# An antibody Fv against a bacterial GAF domain

The surface this antibody covers on its target, a bacterial GAF domain-containing protein, consists largely of loops beside a few strands. It mixes acidic side chains with aromatic and aliphatic ones.

Target sequence: MNSDAILNDHMIAEATLTAHLLDVALKAGYTTDQINDLLCEIANKTAISEFWISDETGQVVYTNIPDIEFSFGTDPSGTEQAAAFAKLLTEDASVVVQPFMNRTYDHQSFKYVAVRGVDQARVVQVGISANNM

Starting Fv: VH: QVQLVQSGAEVKKPGSSVKVSCKASGGKFSDLNINWVRQAPGQGLEWMGGIFLFKDETNYAQKFQGRVTITADKSTSTAYMELSSLRSEDTAVYYCARAVFKSQDGFILIPVWGQGTTVTVSS VL: QSVLTQPPSASGTPGQRVTISCSGSSSNIEDYDVNWYQQLPGTAPKLLIYDNNKRPSGVPDRFSGSKSGTSASLAISGLQSEDEADYYCAAWDSSLGNVVFGGGIKLTVL

Co-folded model of the target and the binder:
Amino acid sequence: MNSDAILNDHMIAEATLTAHLLDVALKAGYTTDQINDLLCEIANKTAISEFWISDETGQVVYTNIPDIEFSFGTDPSGTEQAAAFAKLLTEDASVVVQPFMNRTYDHQSFKYVAVRGVDQARVVQVGISANNM
Amino acid sequence: QVQLVQSGAEVKKPGSSVKVSCKASGGKFSDLNINWVRQAPGQGLEWMGGIFLFKDETNYAQKFQGRVTITADKSTSTAYMELSSLRSEDTAVYYCARAVFKSQDGFILIPVWGQGTTVTVSS
Amino acid sequence: QSVLTQPPSASGTPGQRVTISCSGSSSNIEDYDVNWYQQLPGTAPKLLIYDNNKRPSGVPDRFSGSKSGTSASLAISGLQSEDEADYYCAAWDSSLGNVVFGGGIKLTVL
Repeated sequence: MNSDAILNDHMIAEATLTAHLLDVALKAGYTTDQINDLLCEIANKTAISEFWISDETGQVVYTNIPDIEFSFGTDPSGTEQAAAFAKLLTEDASVVVQPFMNRTYDHQSFKYVAVRGVDQARVVQVGISANNM
Repeated sequence: QVQLVQSGAEVKKPGSSVKVSCKASGGKFSDLNINWVRQAPGQGLEWMGGIFLFKDETNYAQKFQGRVTITADKSTSTAYMELSSLRSEDTAVYYCARAVFKSQDGFILIPVWGQGTTVTVSS
Repeated sequence: QSVLTQPPSASGTPGQRVTISCSGSSSNIEDYDVNWYQQLPGTAPKLLIYDNNKRPSGVPDRFSGSKSGTSASLAISGLQSEDEADYYCAAWDSSLGNVVFGGGIKLTVL
């Protein structure tokens, strides 16, 4: 079994657990701030660097990264690096996996994996920096 | 709403340095992405660089690499831009701005601008 | 010198519709959203249009934006004297790793 396949499997599990954590937190009446604080706590304690969780339109509504306004959109055929994740909103995809890719702003290598939300249509994405491995 | 207030106008000689301050209020300073944009007289806008305080990461436009230093003091909620080895071409209005990332890859939007600081470089 | 090309000036009369252009490339406008900034004389720039065609709160609906291929356009309908300003397009450029601005268009209302 190659290391990429093992990492993909673990990141799919992390995204799936995040989707269920969100469902439980929302049923328990957690606010957006409480959910984002929880995501921050997890990111500080694990190799998961980033959480990106959208609403049904692809607009990110929960994250551990402040000062960002980001949408996955709803067109998976777009040319943006993240556009393929919109498959989780508009197609019968349950998982999207990307390889490590360099970000143009800070040149850091990141890997992103996402699953569909369990409470509603969502992108539920986790990201890992190559530096955290 | 975040508000940005900059230090006053400066007159400098060629070869010296200038350090412009940008005080933020109305938000959590340690989460902000503070960028610097300048505008020479009669010219357009030119992005210089920025600091993302949450990650304590800086990024500089290639043109200014080696001459510009962007820093912040979280205890005073103030960001700074220092430009060294000044030349007459550096005469400009310098803006600090709150930038917002538009993607994981760093696409940015600049919704909030400071009032600007005029720096004049003359001998 | 600008990565994004704008004509240096444009003019119109009150009530007219004017269109302001911005030309870029595959490393910027084609792949990334275009934002527009309005700069009134002696003031800081102000965000006017974001994400190609969206208006912030407080911006009148007579301002509209569009994008096609490597080009973007800002349209102003019902031109008013207070619209006299400089207008800048901006986008991310992946080859430079920078925000790039157009050279600016001075709009005169006659």

All structures and binding outcomes here are computed predictions, not measurements. Binder residues are marked HC (heavy chain) or LC (light chain), numbered sequentially along each chain, and unmarked residues belong to the target. Each variant is built on and compared with the template, the best design so far.

## The heavy-chain loops

Would HC A99->H count as an affinity-maturing swap? No, it sharply erodes predicted affinity. The alanine, at the base of CDR-H3, only grazes target D67. With histidine there is no reliable model of the complex, so a lack of room for the ring is only a guess.

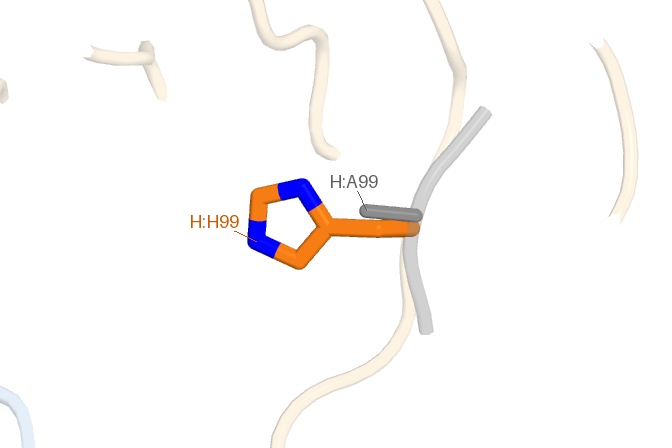
HC A99->H, with the old side chain gray and the new one orange; target residues, blue in close-ups, are too distant to be drawn here. Only one of the repeated predictions is pictured each time, with dashes for its possible hydrogen bonds; only those that persist from model to model count as bonds in the text.

Is binding up, down or flat after HC E57->I together with HC F107->P? Far up, by prediction, and both swaps enter the template. In CDR-H2, the glutamate hydrogen-bonds to target Q108 but sits near the negative D106. Isoleucine just brushes these two and Y105, plausibly relieving repulsion. HC position 107 has no lasting contact either way, though proline may reshape CDR-H3: HC Q104 and HC D105 trade contacts with R103 for ones with Q81 and T104. This variant cannot separate the two effects.

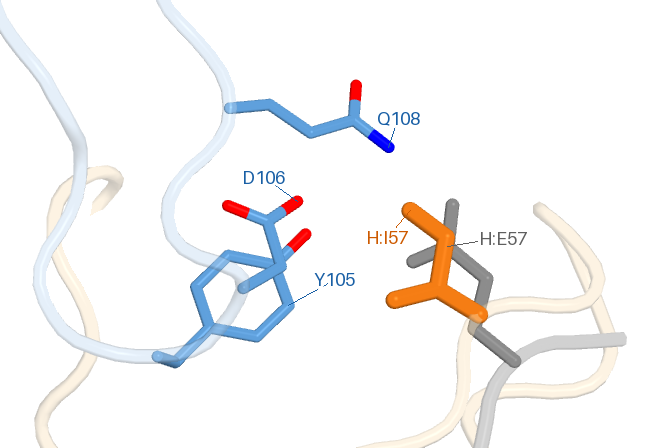
HC E57->I beside target Y105, D106 and Q108.

Should the HC D31->W variant be considered a downgrade? Yes, a severe predicted downgrade. The aspartate in CDR-H1 rests against target P66, whereas the tryptophan variant cannot be docked with confidence. The large ring may simply not fit there.

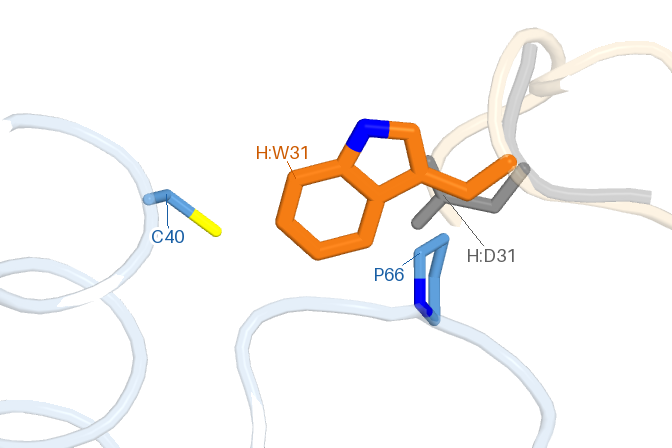
HC D31->W with target C40 and P66.

What happens to binding with HC P111->K? It is predicted to improve, and the lysine is carried forward. Proline makes no consistent contact from this CDR-H3 position, while lysine lies against target E69 and forms a salt bridge with it. HC K102 gives up its own bridge to E69, and HC N33 gains a backbone hydrogen bond to D67. The new lysine may be the better-placed partner for this acidic loop.

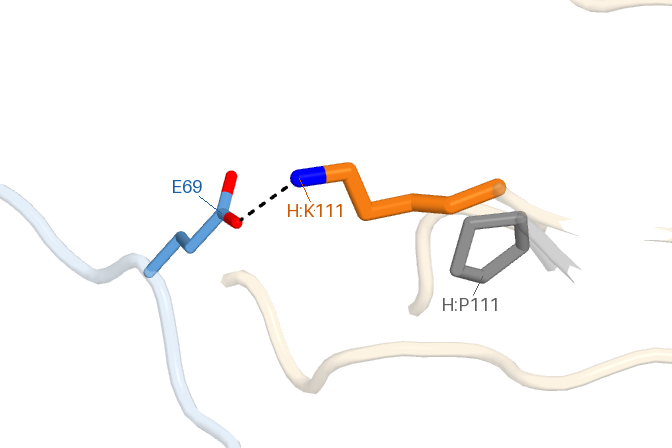
HC P111->K beside target E69.

Does HC L109->H weaken binding? Yes, in the model it does. Leucine lightly touches target E69, and histidine holds no contact. HC Q104 also lets go of Q81 and HC K111 stops packing against E69, although salt bridges form elsewhere. The leucine may help support the shape of CDR-H3.

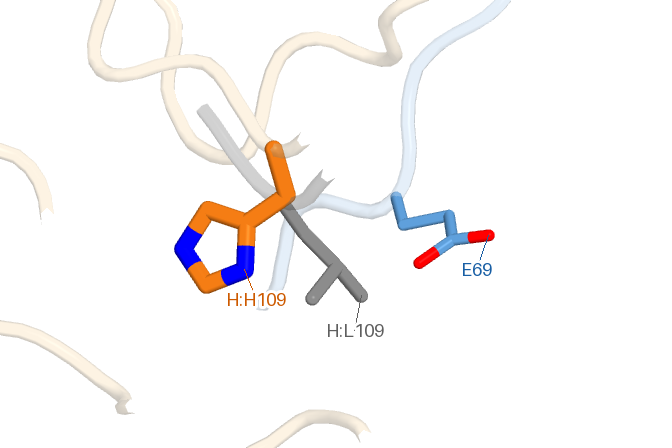
HC L109->H near target E69.

## Around target Y105 and the neighboring strands

Would LC W92->V mature affinity? No, predicted affinity drops. The CDR-L3 tryptophan hydrogen-bonds to target T104 and covers both T104 and Y105. Valine, small and without a side-chain donor, scarcely reaches T104, and HC D105 loses a backbone hydrogen bond to that residue too. New salt bridges elsewhere apparently do not compensate.

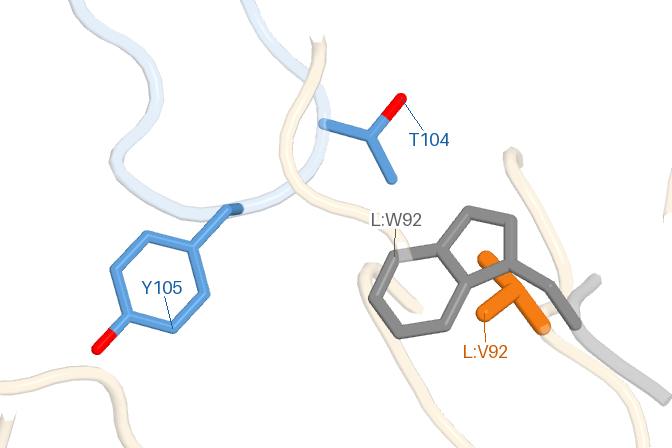
LC W92->V with target T104 and Y105.

Up, down or flat: where does binding go after HC Q104->T? Far down, the prediction says. Glutamine nestles among target W52, F70, Q81 and Y112 and hydrogen-bonds to Q81 and Q125. Threonine keeps the aromatic neighbors but loses those bonds, probably because it is too short. Farther away, backbone bonds to D67 and the packing of HC F52 against P66 also disappear.

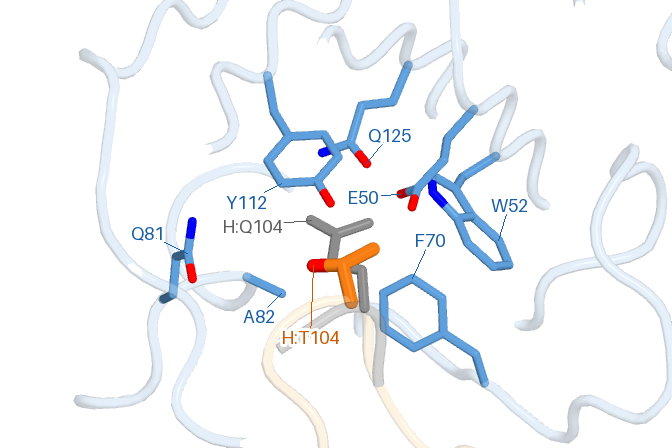
HC Q104->T among target residues including W52, F70, Q81, Y112 and Q125.

Is the variant combining HC L32->R and LC W92->F a step down from the template? Yes, it is computed to be one. Arginine turns a glancing contact with target D67 into a salt bridge. Phenylalanine still leans on T104 but lacks the tryptophan's hydrogen bond and its contact with Y105. That loss echoes the valine variant and may outweigh the new bridge, though the arginine is never tested alone.

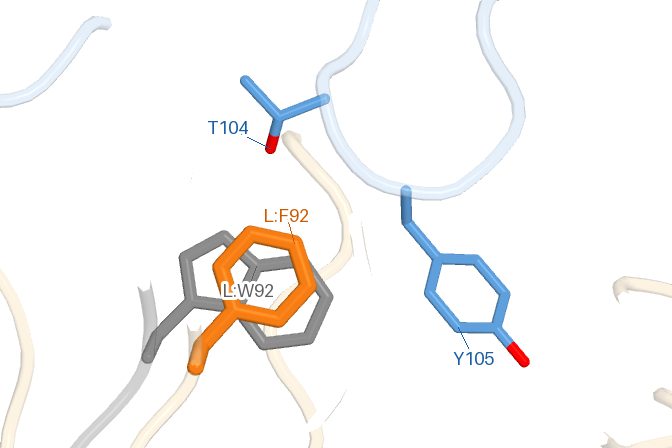
LC W92->F with target T104 and Y105.

## Along the target loop from I65 to F70

What happens if we go with HC F52->I? Modelled binding gets weaker. The CDR-H2 phenylalanine lies across target I65 and P66, a nonpolar patch well suited to a flat ring. Isoleucine contacts Y105 instead, while HC N59 loses its packing there and HC N33 its bond to D67. Hydrophobicity alone seems insufficient without the ring's shape and reach.

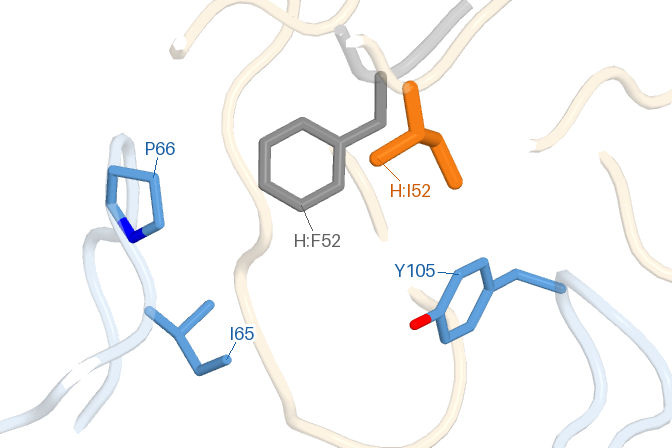
HC F52->I with target I65, P66 and Y105.

Does HC N33->L weaken binding? No, predicted binding looks about the same, and the template keeps asparagine. Both residues hydrogen-bond to target D67 through their backbone, which probably explains why the side chain can change.

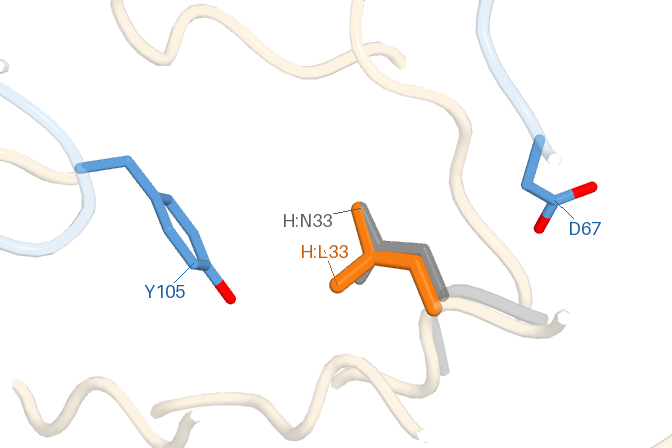
HC N33->L with target D67 and Y105.

Is HC A99->T an affinity-maturing change? No, it is expected to erode affinity. Threonine grazes target D67 just as alanine does, so the contacts do not explain the loss. Taken with the histidine variant, it suggests that this position favors a very small side chain.

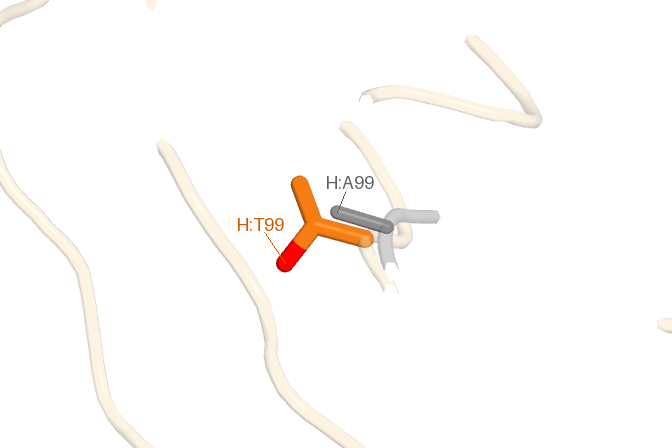
HC A99->T, with no target residue close enough to be drawn.

Does binding rise, fall or hold after HC S103->Y? It falls steeply in the prediction. Tyrosine retains serine's contact with target F70 and adds packing and a hydrogen bond to E80. However, HC F101 loses its backbone bond to D67, HC K102 its packing against E69, and HC D105 a bond to the T104 backbone. The bulky ring may gain its contacts by pushing the rest of CDR-H3 out of place.

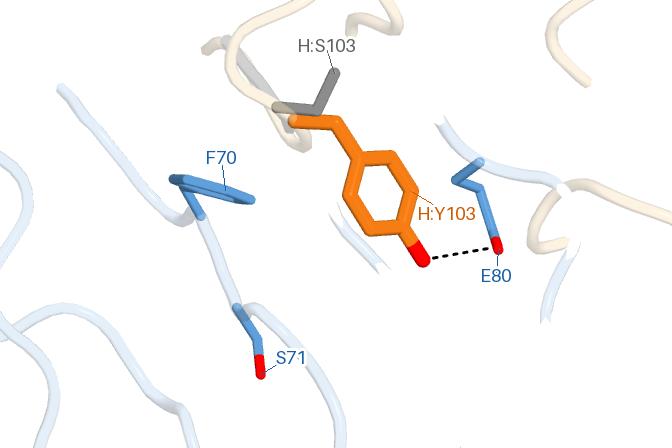
HC S103->Y with target F70, S71 and E80.

Should HC D31->T with HC F101->L be considered a downgrade? Yes, predicted binding declines. Threonine sits against target P66 as aspartate does. Leucine preserves the backbone bonds to D67 and E69 and the contact with I68, but misses Y105, which phenylalanine reaches. HC N33 also loses its bond to D67, and HC F52 its packing against P66. The missing ring is a plausible cause, but either swap could contribute.

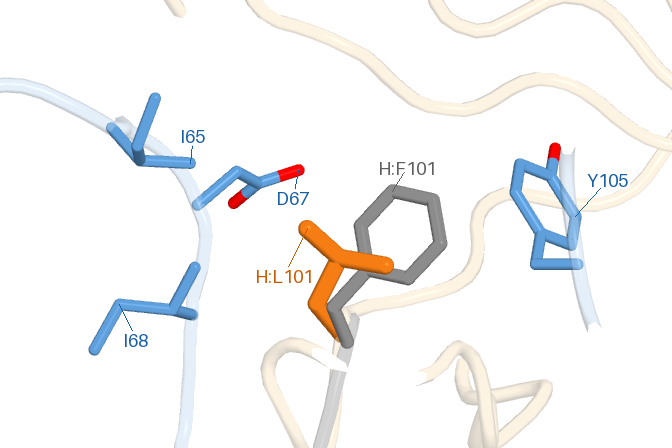
HC F101->L with target I65, D67, I68 and Y105.

## The rim of the interface

What does LC D31->R do to binding? It improves in the model, and arginine joins the template. The CDR-L1 aspartate hydrogen-bonds to target T79, whereas arginine bonds to it through the backbone and also packs against it. LC Y32 now meets E80, and HC K102 regains its salt bridge with E69. A positive charge may suit this acidic neighborhood, although the arginine forms no salt bridge itself.

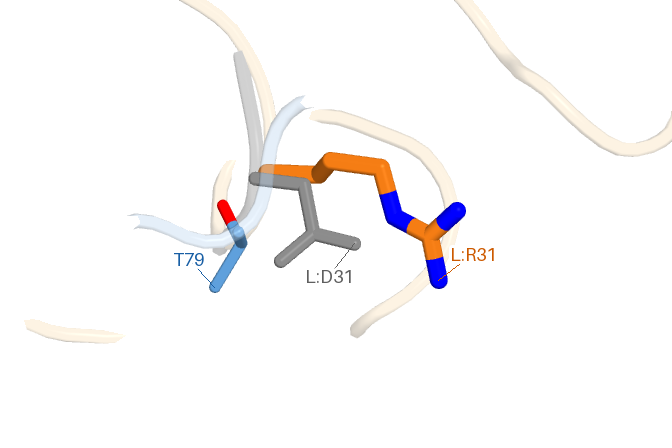
LC D31->R beside target T79.

Does HC I57->T weaken binding? No, computed binding is roughly unchanged, and isoleucine stays. Its faint contacts with target Y105, D106 and Q108 vanish with threonine at little apparent cost. Any earlier benefit at this position therefore probably comes from removing glutamate more than from adding isoleucine.

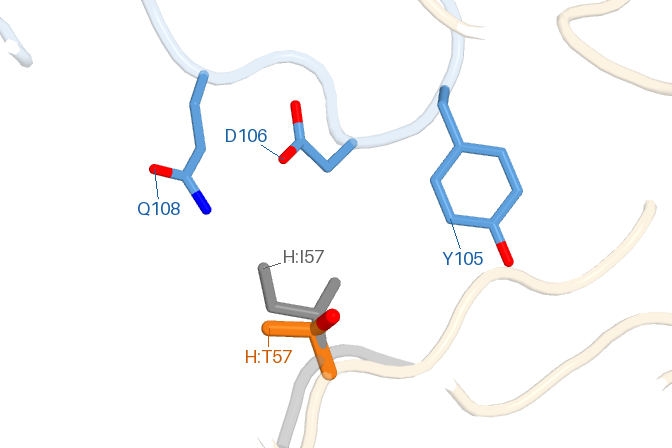
HC I57->T with target Y105, D106 and Q108.

## The whole interface

The best design carries HC E57->I, HC F107->P, HC P111->K and LC D31->R. It has a confidently modelled interface and is predicted to bind far better than the start.

Final Fv: VH: QVQLVQSGAEVKKPGSSVKVSCKASGGKFSDLNINWVRQAPGQGLEWMGGIFLFKDITNYAQKFQGRVTITADKSTSTAYMELSSLRSEDTAVYYCARAVFKSQDGPILIKVWGQGTTVTVSS VL: QSVLTQPPSASGTPGQRVTISCSGSSSNIERYDVNWYQQLPGTAPKLLIYDNNKRPSGVPDRFSGSKSGTSASLAISGLQSEDEADYYCAAWDSSLGNVVFGGGIKLTVL

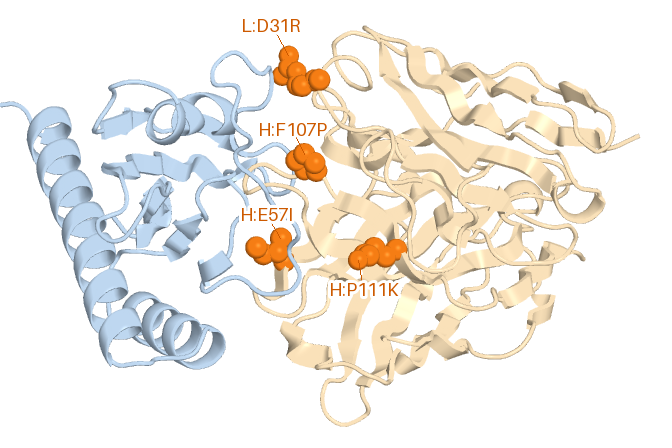
The final complex, with the target pale blue, the binder pale orange and the side chains that differ from the start as orange spheres.

The predictions favor a CDR-H3 that pairs its backbone with the target's loops, through HC F101 at D67 and E69 and through HC D105 at T104 and Y105. Between them, HC Q104 supplies a long polar side chain that reaches Q81 and Q125. Around this core, the models prefer phenylalanine at HC 52 over I65 and P66, tryptophan at LC 92 over T104 and Y105, and, less certainly, phenylalanine at HC 101.

They also favor well-placed positive charge: HC R98 at D67, HC K102 and HC K111 at E69, and arginine at LC 31 beside T79. A neutral residue seems preferable to an acid at HC 57, near D106. The changes to avoid are enlarging HC A99, putting bulky rings at HC 31 or HC 103, replacing HC L109 with histidine, and shortening HC Q104 or the aromatic anchors. An added hydrogen bond or salt bridge is not predicted to pay when the core contacts are lost with it.